Scientist: The target is a bacterial EthD domain-containing protein: MAEDSAANSQIVLNVLYNEPTDPAAFEAYYAQTHLPLVDKIAGLANAVLIKGLPNPDGSKPAFYRIAQLYFDSAEQMAASMGSPEGQAAVADLANFATGGVTVVAGTTT

The starting minibinder is: SALEEFRERMRRMLELAEVLSDDEKDRLADLLIDLAVSLERYAQENPDASEEMRELLVAADQAQDRYLVKAMMRRRRQQQ

In silico complex, binder last:
């Protein structure tokens, strides 16, 4: 069966958002505008959306939010993110990610 | 606790949402977005809110995010 080979590694694009200047405005735009653009990108195998938790001392987390976009291969990620839909989603970050964003591609093991 | 009750109610709501029509799912998504934005605005305006309130905000955000991802992946199965 295909369980062993298909499930063991994927490509993950980690999008790390810094604290925005207005978190409520970030959340509205993210859900209502940005995520619909991400939804148009073909070849996305899965997504995980993460909100940072306060540190144990009550201070703000190192990252405000993290999005993990999964692809079945590096070739698929390159095709998806290089597409017009992928480019539009990346360009849209400037419209709401007011604290900045860091992007890290990696593989799961 | 209130947090555990909230999480369980959200889990059940997400399970029920899977049988909603596409129009009903879209309306639910809009309501969840409005709630999460309102709670985030409340937290901004009330920086001394209790730890229970902050935990409820996190749980509401988690429920909303899980629903939005499920809706996105469902649309992908239908549209290719």
């Amino acid at each position: 069966m295909a369980e062993d080979s298909a499930a063991n590694s994927q490509i993950v694009l980690n999008v790390l958002y810094n604290e925005p200047t207005d978190p409520a405005a970030f959340e509205a735009y993210y859900a209502q505008t940005h995520l619909p653009l991400v939804d148009k990108i073909a070849g996305l195998a899965n997504a995980v959306l993460i909100k940072g938790l306060p540190n144990p001392d009550g201070s703000k987390p190192a990252f405000y939010r993290i999005a993990q976009l999964y692809f079945d291969s590096a070739e698929q990620m390159a095709a998806s993110m290089g597409s017009p839909e992928g480019q539009a989603a990346v360009a849209d970050l400037a419209n709401f990610a007011t604290g900045g964003v860091t992007v890290v591609a990696g593989t799961t093991t | 606790s209130a947090l555990e009750e909230f999480r369980e109610r959200m889990r059940r709501m997400l399970e029920l949402a899977e049988v909603l029509s596409d129009d009903e799912k879209d309306r639910l998504a809009d309501l969840l977005i409005d709630l999460a934005v309102s709670l985030e605005r409340y937290a901004q305006e009330n920086p001394d809110a209790s730890e229970e309130m902050r935990e409820l905000l996190v749980a509401a955000d988690q429920a909303q995010d899980r629903y939005l991802v499920k809706a996105m992946m469902r649309r992908r199965r239908q549209q290719q």

All structures and binding effects here are predictions, not experimental findings.

Which way does affinity move with R41Y+Q44V in the binder? R41 forms a salt bridge with target D22, while Q44 hydrogen-bonds to that aspartate and the target's A24 backbone.

Colleague: Downward, in the prediction, with no reliable placement of the binder. Tyrosine lacks the charge and valine's side chain cannot hydrogen-bond, which probably leaves target D22 poorly paired.

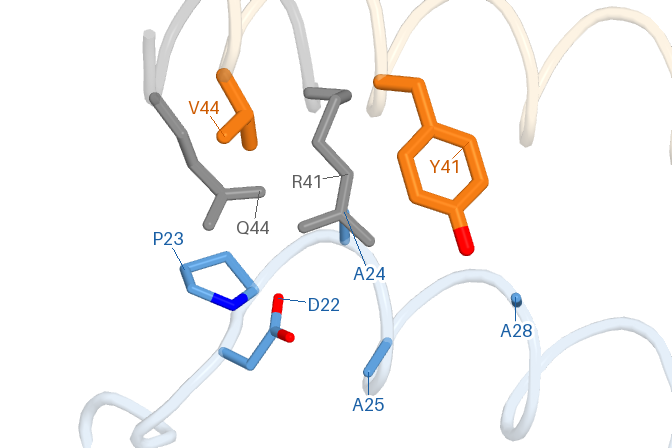
R41Y+Q44V near target D22 and A24, with old side chains gray, new ones orange and target residues blue. The close-ups each come from a single predicted structure, whose polar contacts are dashed; the text follows the consensus of the predictions, so the two can differ.

Scientist: Does binding rise with R41V+R75K+R76I? R41 pairs with target D22, and R75 and R76 with target D39. R76 also hydrogen-bonds to the target backbone at V38, D39 and I41.

Colleague: No, predicted binding falls, and the docking is uncertain. Lysine keeps its position charged, but valine and isoleucine cannot replace arginine's polar bonds, a likely cost.

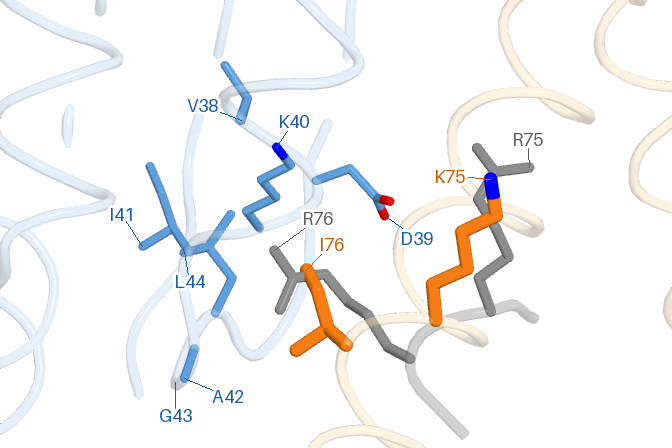
R75K+R76I beside target V38, D39 and I41.

Scientist: Is V37I+M72K+R76N tighter or looser? V37 rests against target E27 and A28, M72 against target D39, and R76 holds the backbone there.

Colleague: Looser, as modelled, with no clear binding geometry. Asparagine may be too short to reach the target backbone, though the other substitutions could contribute.

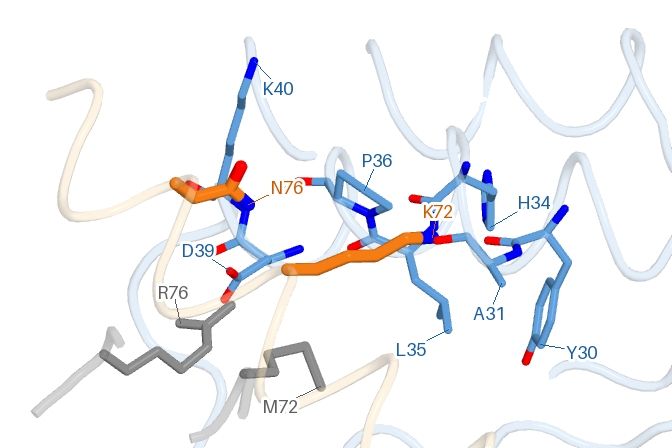
M72K+R76N overlaid on the template's pose near target L35 and D39.

Scientist: Where does affinity go with D26E+E40A+Q44E+V69I? D26 has no steady partner, E40 pairs with target K51, Q44 bonds to target D22, and V69 touches target L49.

Colleague: Predicted affinity drops. The new contacts are uncertain, but alanine cannot form a salt bridge, and E44 could repel target D22.

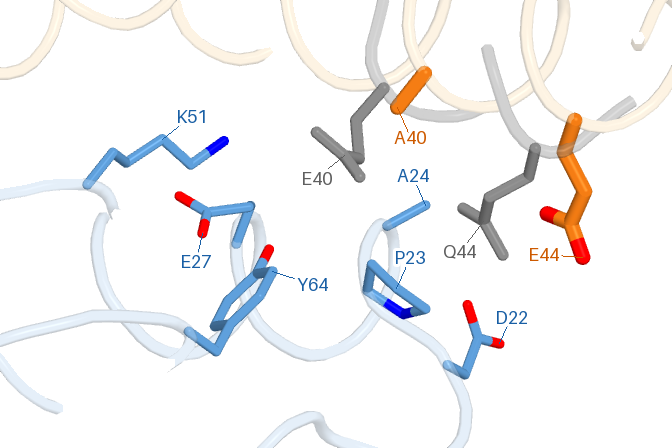
E40A+Q44E near target D22, P23 and K51.

Scientist: Does I33F+R41S+M73W raise binding? I33 lies against target A31 and Q32, R41 pairs with target D22, and M73 touches target N46.

Colleague: No, it is predicted to fall, without a dependable pose. The bulky rings may fit poorly, or the missing arginine charge may matter.

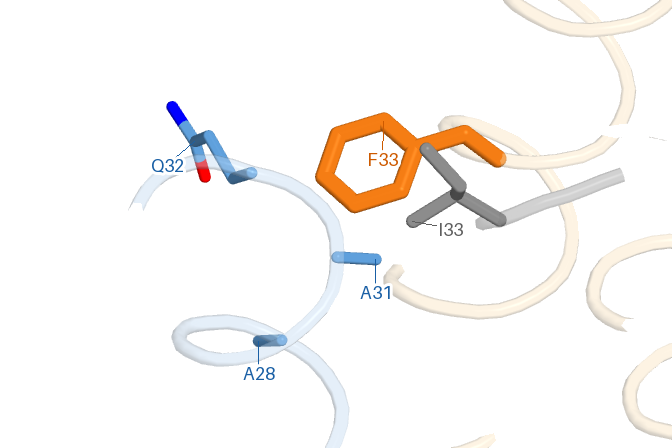
I33F beside target A28, A31 and Q32.

Scientist: Is Q64K+R76K tighter or looser than the start? Q64 only grazes target A31, while R76 holds target D39 and the nearby backbone.

Colleague: Far tighter in the prediction, so it becomes the template for further substitutions. K64 forms a salt bridge with target E27, despite sitting near the target's positive R65. K76 keeps backbone bonds to target D39 and I41 but loses the V38 bond and the salt bridge. Positive charge near E27 plausibly helps, though neither substitution is isolated.

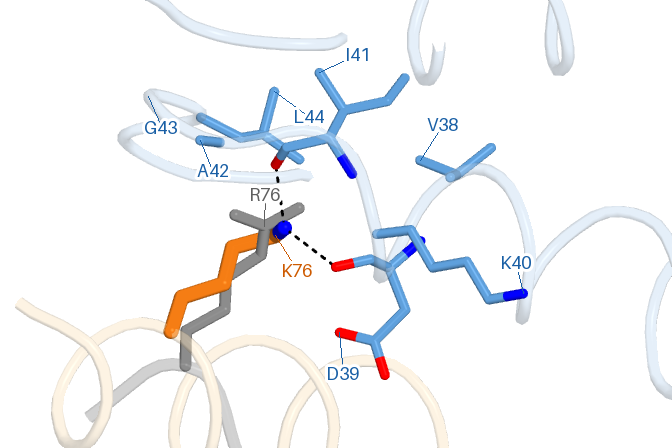
R76K beside target D39, I41 and L44.

Scientist: Which way does E40D+D65L+L68H+K76L move affinity? E40 and D65 pair with target K51 and R65 respectively, L68 brushes target A31 and L35, and K76 bonds to the target backbone.

Colleague: Sharply downward, as computed, and the binder's position is unresolved. The leucines cannot make those polar bonds, and the shorter D40 may not reach its partner.

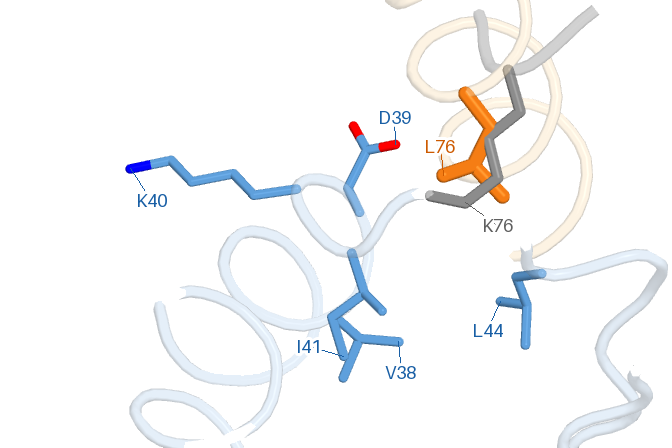
K76L overlaid on the template's pose near target D39, I41 and L44.

Scientist: Does binding rise after I33V+E40S+K64E+R75G? I33 touches target A31 and Q32, and the others pair with target K51, E27 and D39 respectively.

Colleague: No, predicted binding falls steeply, with no trustworthy pose. These salt bridges are presumably lost, and E64 could repel target E27.

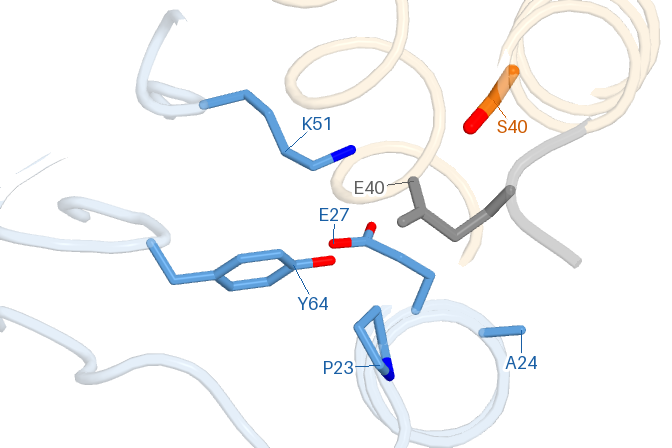
E40S overlaid on the template's pose near target P23, A24 and K51.

Scientist: Is A29G+A43V+Y67W tighter or looser? None of these binder residues steadily touches the target.

Colleague: Tighter, as modelled, and it becomes the template. The new residues make no steady contact either, and Q44 loses its packing against target P23 and A24. The contacts don't explain the gain.

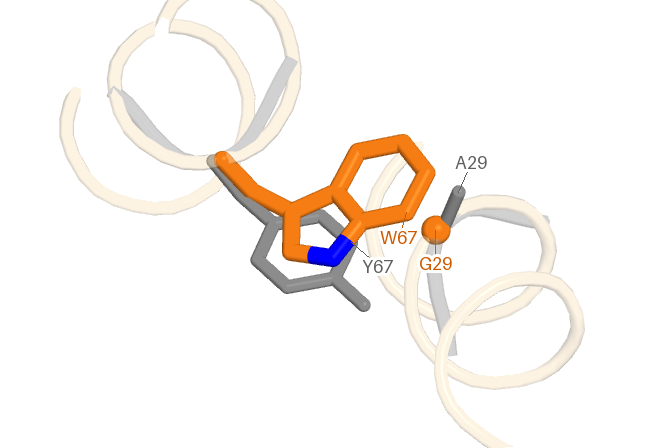
A29G+Y67W, with no target residue close enough to draw.

Scientist: Where does D65L+R77L take affinity? D65 touches target L49 and pairs with target R65, while R77 has no regular partner.

Colleague: Far downward in the prediction, leaving the docking in doubt. Both variants containing D65L fare badly, suggesting that its salt bridge matters, although it never changes alone.

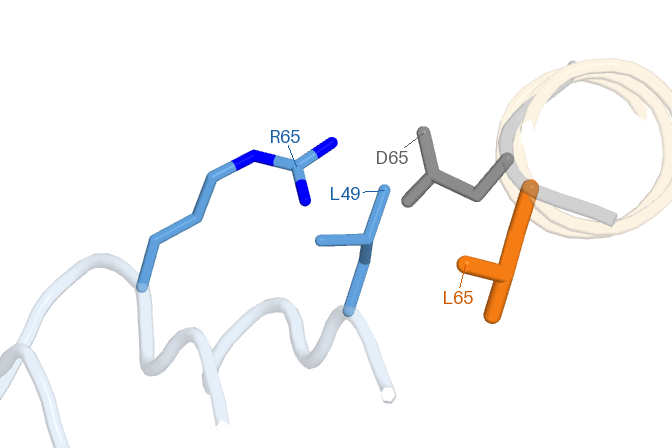
D65L overlaid on the template's pose beside target L49 and R65.

Scientist: Does V37T+L57F+K76D+R77E improve binding? V37 meets target E27 and A28, L57 skims target K51, K76 bonds to the target backbone, and R77 lacks steady contact.

Colleague: No, computed binding drops greatly, and no convincing pose emerges. Aspartate cannot donate lysine's hydrogen bonds, and the added acids probably repel target D39.

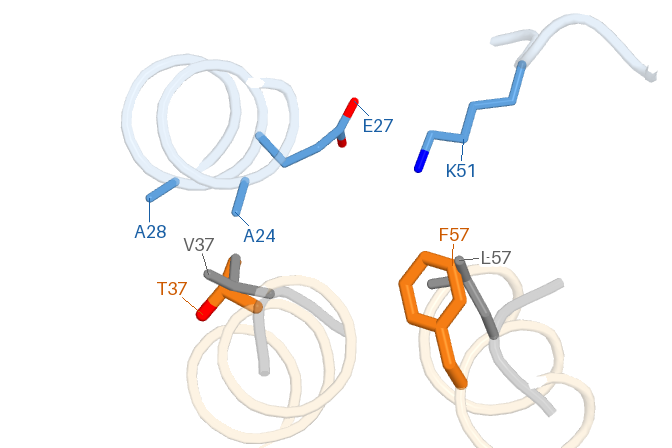
V37T+L57F near target E27, A28 and K51.

Scientist: Is D61H+K76R tighter or looser? D61 pairs with target K51 but lies near the target's acidic E27. K76 holds the target backbone at D39 and I41.

Colleague: Tighter by prediction, making it the template. H61 rests against target E27 and K51, and R76 regains the D39 salt bridge and V38 backbone bond. Arginine's broader hydrogen bonding or reduced repulsion at binder position 61 may outweigh K64 losing its bridge to target E27.

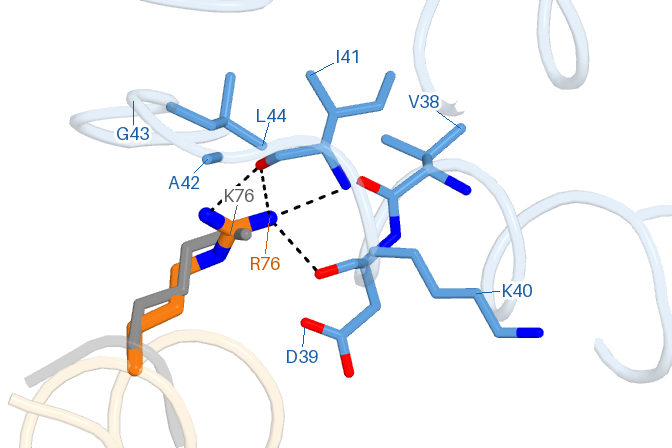
K76R beside target V38, D39 and I41.

Scientist: How does affinity move with V37Q+D65E? V37 sits against target E27 and A28, and D65 against target L49 and R65.

Colleague: Steeply downward, as modelled, and the binder shifts. Q37 touches target P23 and E27, while E65 keeps the bridge to target R65 but approaches E27's like charge. Binder I33 leaves target A31 and Q32. The longer side chains may disturb a close fit.

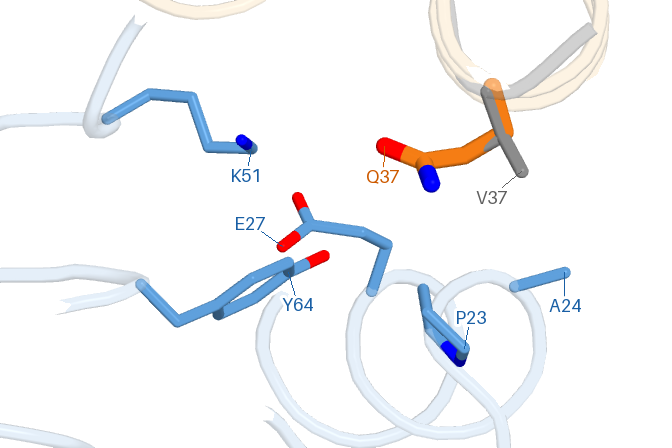
V37Q near target P23 and E27, with the old binder overlaid on the new pose.

Scientist: Does binding rise with I33H+L68I? I33 contacts target A31 and Q32, while L68 only brushes target A31 and L35.

Colleague: No, it is expected to fall. H33 touches target A28 and hydrogen-bonds to Q32 but loses A31. I68 meets target L35, and R76 loses its bond to target V38. The new hydrogen bond may not repay the lost hydrophobic packing.

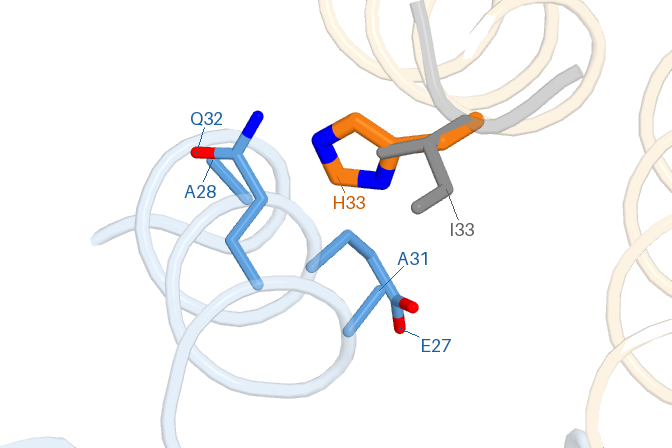
I33H beside target A28, A31 and Q32.

Scientist: Is M13I+H61D+A63V+L68I tighter or looser? M13 and A63 lack steady target contacts, H61 touches target E27 and K51, and L68 grazes target A31 and L35.

Colleague: Predicted to be tighter, and it becomes the template. D61 restores the bridge to target K51, I68 and M72 pack against target L35, and V69 gains target A47. Better hydrophobic packing may help, but L68I also appears in a losing variant, and gains accompany both directions of the swap at position 61.

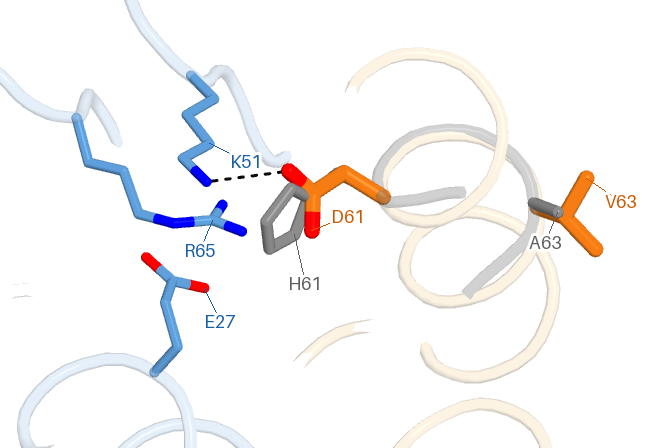
H61D+A63V near target E27, K51 and R65.

Scientist: Which way does affinity go with I33Q+L57I+D61S+R75E? I33 touches target A31 and Q32, L57 skims target K51, D61 pairs with that lysine, and R75 pairs with target D39.

Colleague: Far downward, as computed, with no settled placement. E75 probably repels target D39, while serine gives up a charge and glutamine makes a hydrophobic contact polar.

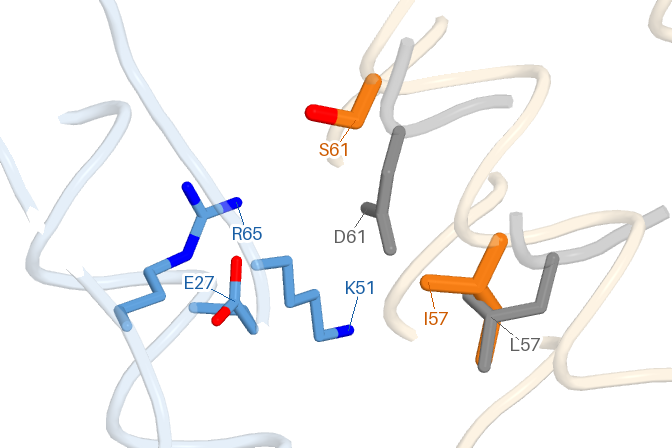
L57I+D61S overlaid on the template's pose near target E27, K51 and R65.

Scientist: Does R41M+Q44M strengthen binding? Both original residues bond to target D22, and Q44 also bonds to the target's A24 backbone.

Colleague: No, predicted binding falls sharply. Both methionines touch target A24, and M44 touches target D22, but the polar bonds disappear. Packing alone seems a poor substitute beside an aspartate.

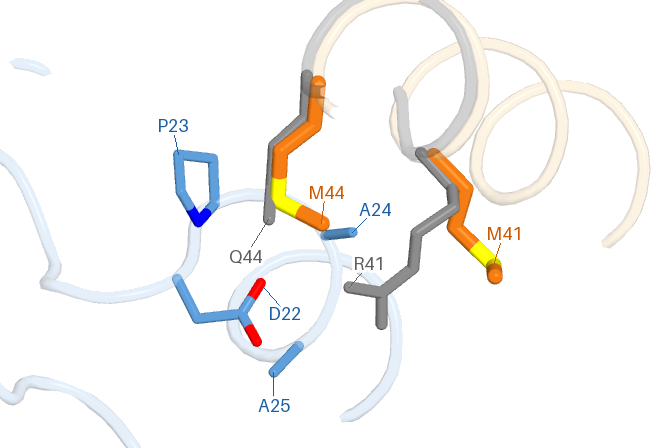
R41M+Q44M beside target D22 and A24.

Scientist: Is V19S+D30E+K64M tighter or looser? V19 and D30 have no steady target partners, and K64 sits near the like charge of target R65.

Colleague: Looser in the prediction. S19 and E30 make no lasting contact, and M64 only grazes target A31 and R65. The contacts don't explain the loss, though lysine's charge may be useful near target E27 even without a salt bridge.

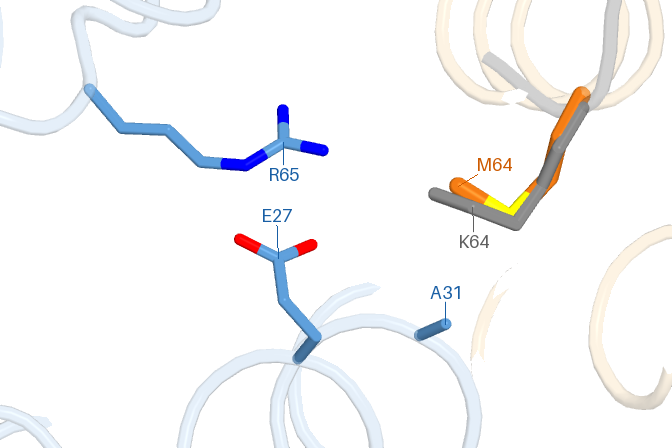
K64M near target E27, A31 and R65.

Scientist: Which design ranks best overall?

Colleague: The template carrying M13I+A29G+A43V+A63V+Q64K+Y67W+L68I, predicted to bind far better than the start: SALEEFRERMRRILELAEVLSDDEKDRLGDLLIDLAVSLERYVQENPDASEEMRELLVAADQVKDRWIVKAMMRRRRQQQ

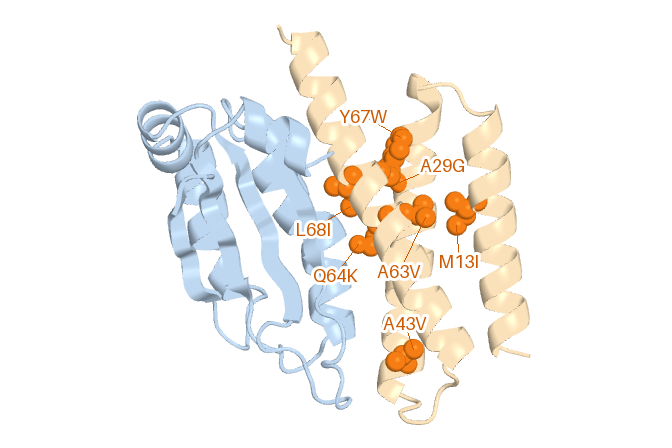
The final complex, with the target pale blue, the binder pale orange and side chains that differ from the start as orange spheres.

Scientist: What does this target want from a binder?

Colleague: The predictions favor polar anchors around compact hydrophobic contacts, all on the binder's second and third helices. R41 and Q44 suit target D22, and R75 and R76 suit target D39, with R76 also bonding to the neighboring backbone. E40 and D65 complement target K51 and R65. Binder position 61 accepts aspartate or histidine, and lysine appears preferred at 64.

Between the anchors, they favor I33 and V37 against the target helix spanning E27 to Q32, I68 and M72 against target L35, and V69 against target A47 and L49.

They disfavor stripping the anchors of their polar groups, placing acids opposite target D22 or D39, and putting bulky or polar side chains at binder positions 33 and 37. Because every variant combines substitutions, each single-position preference remains an inference.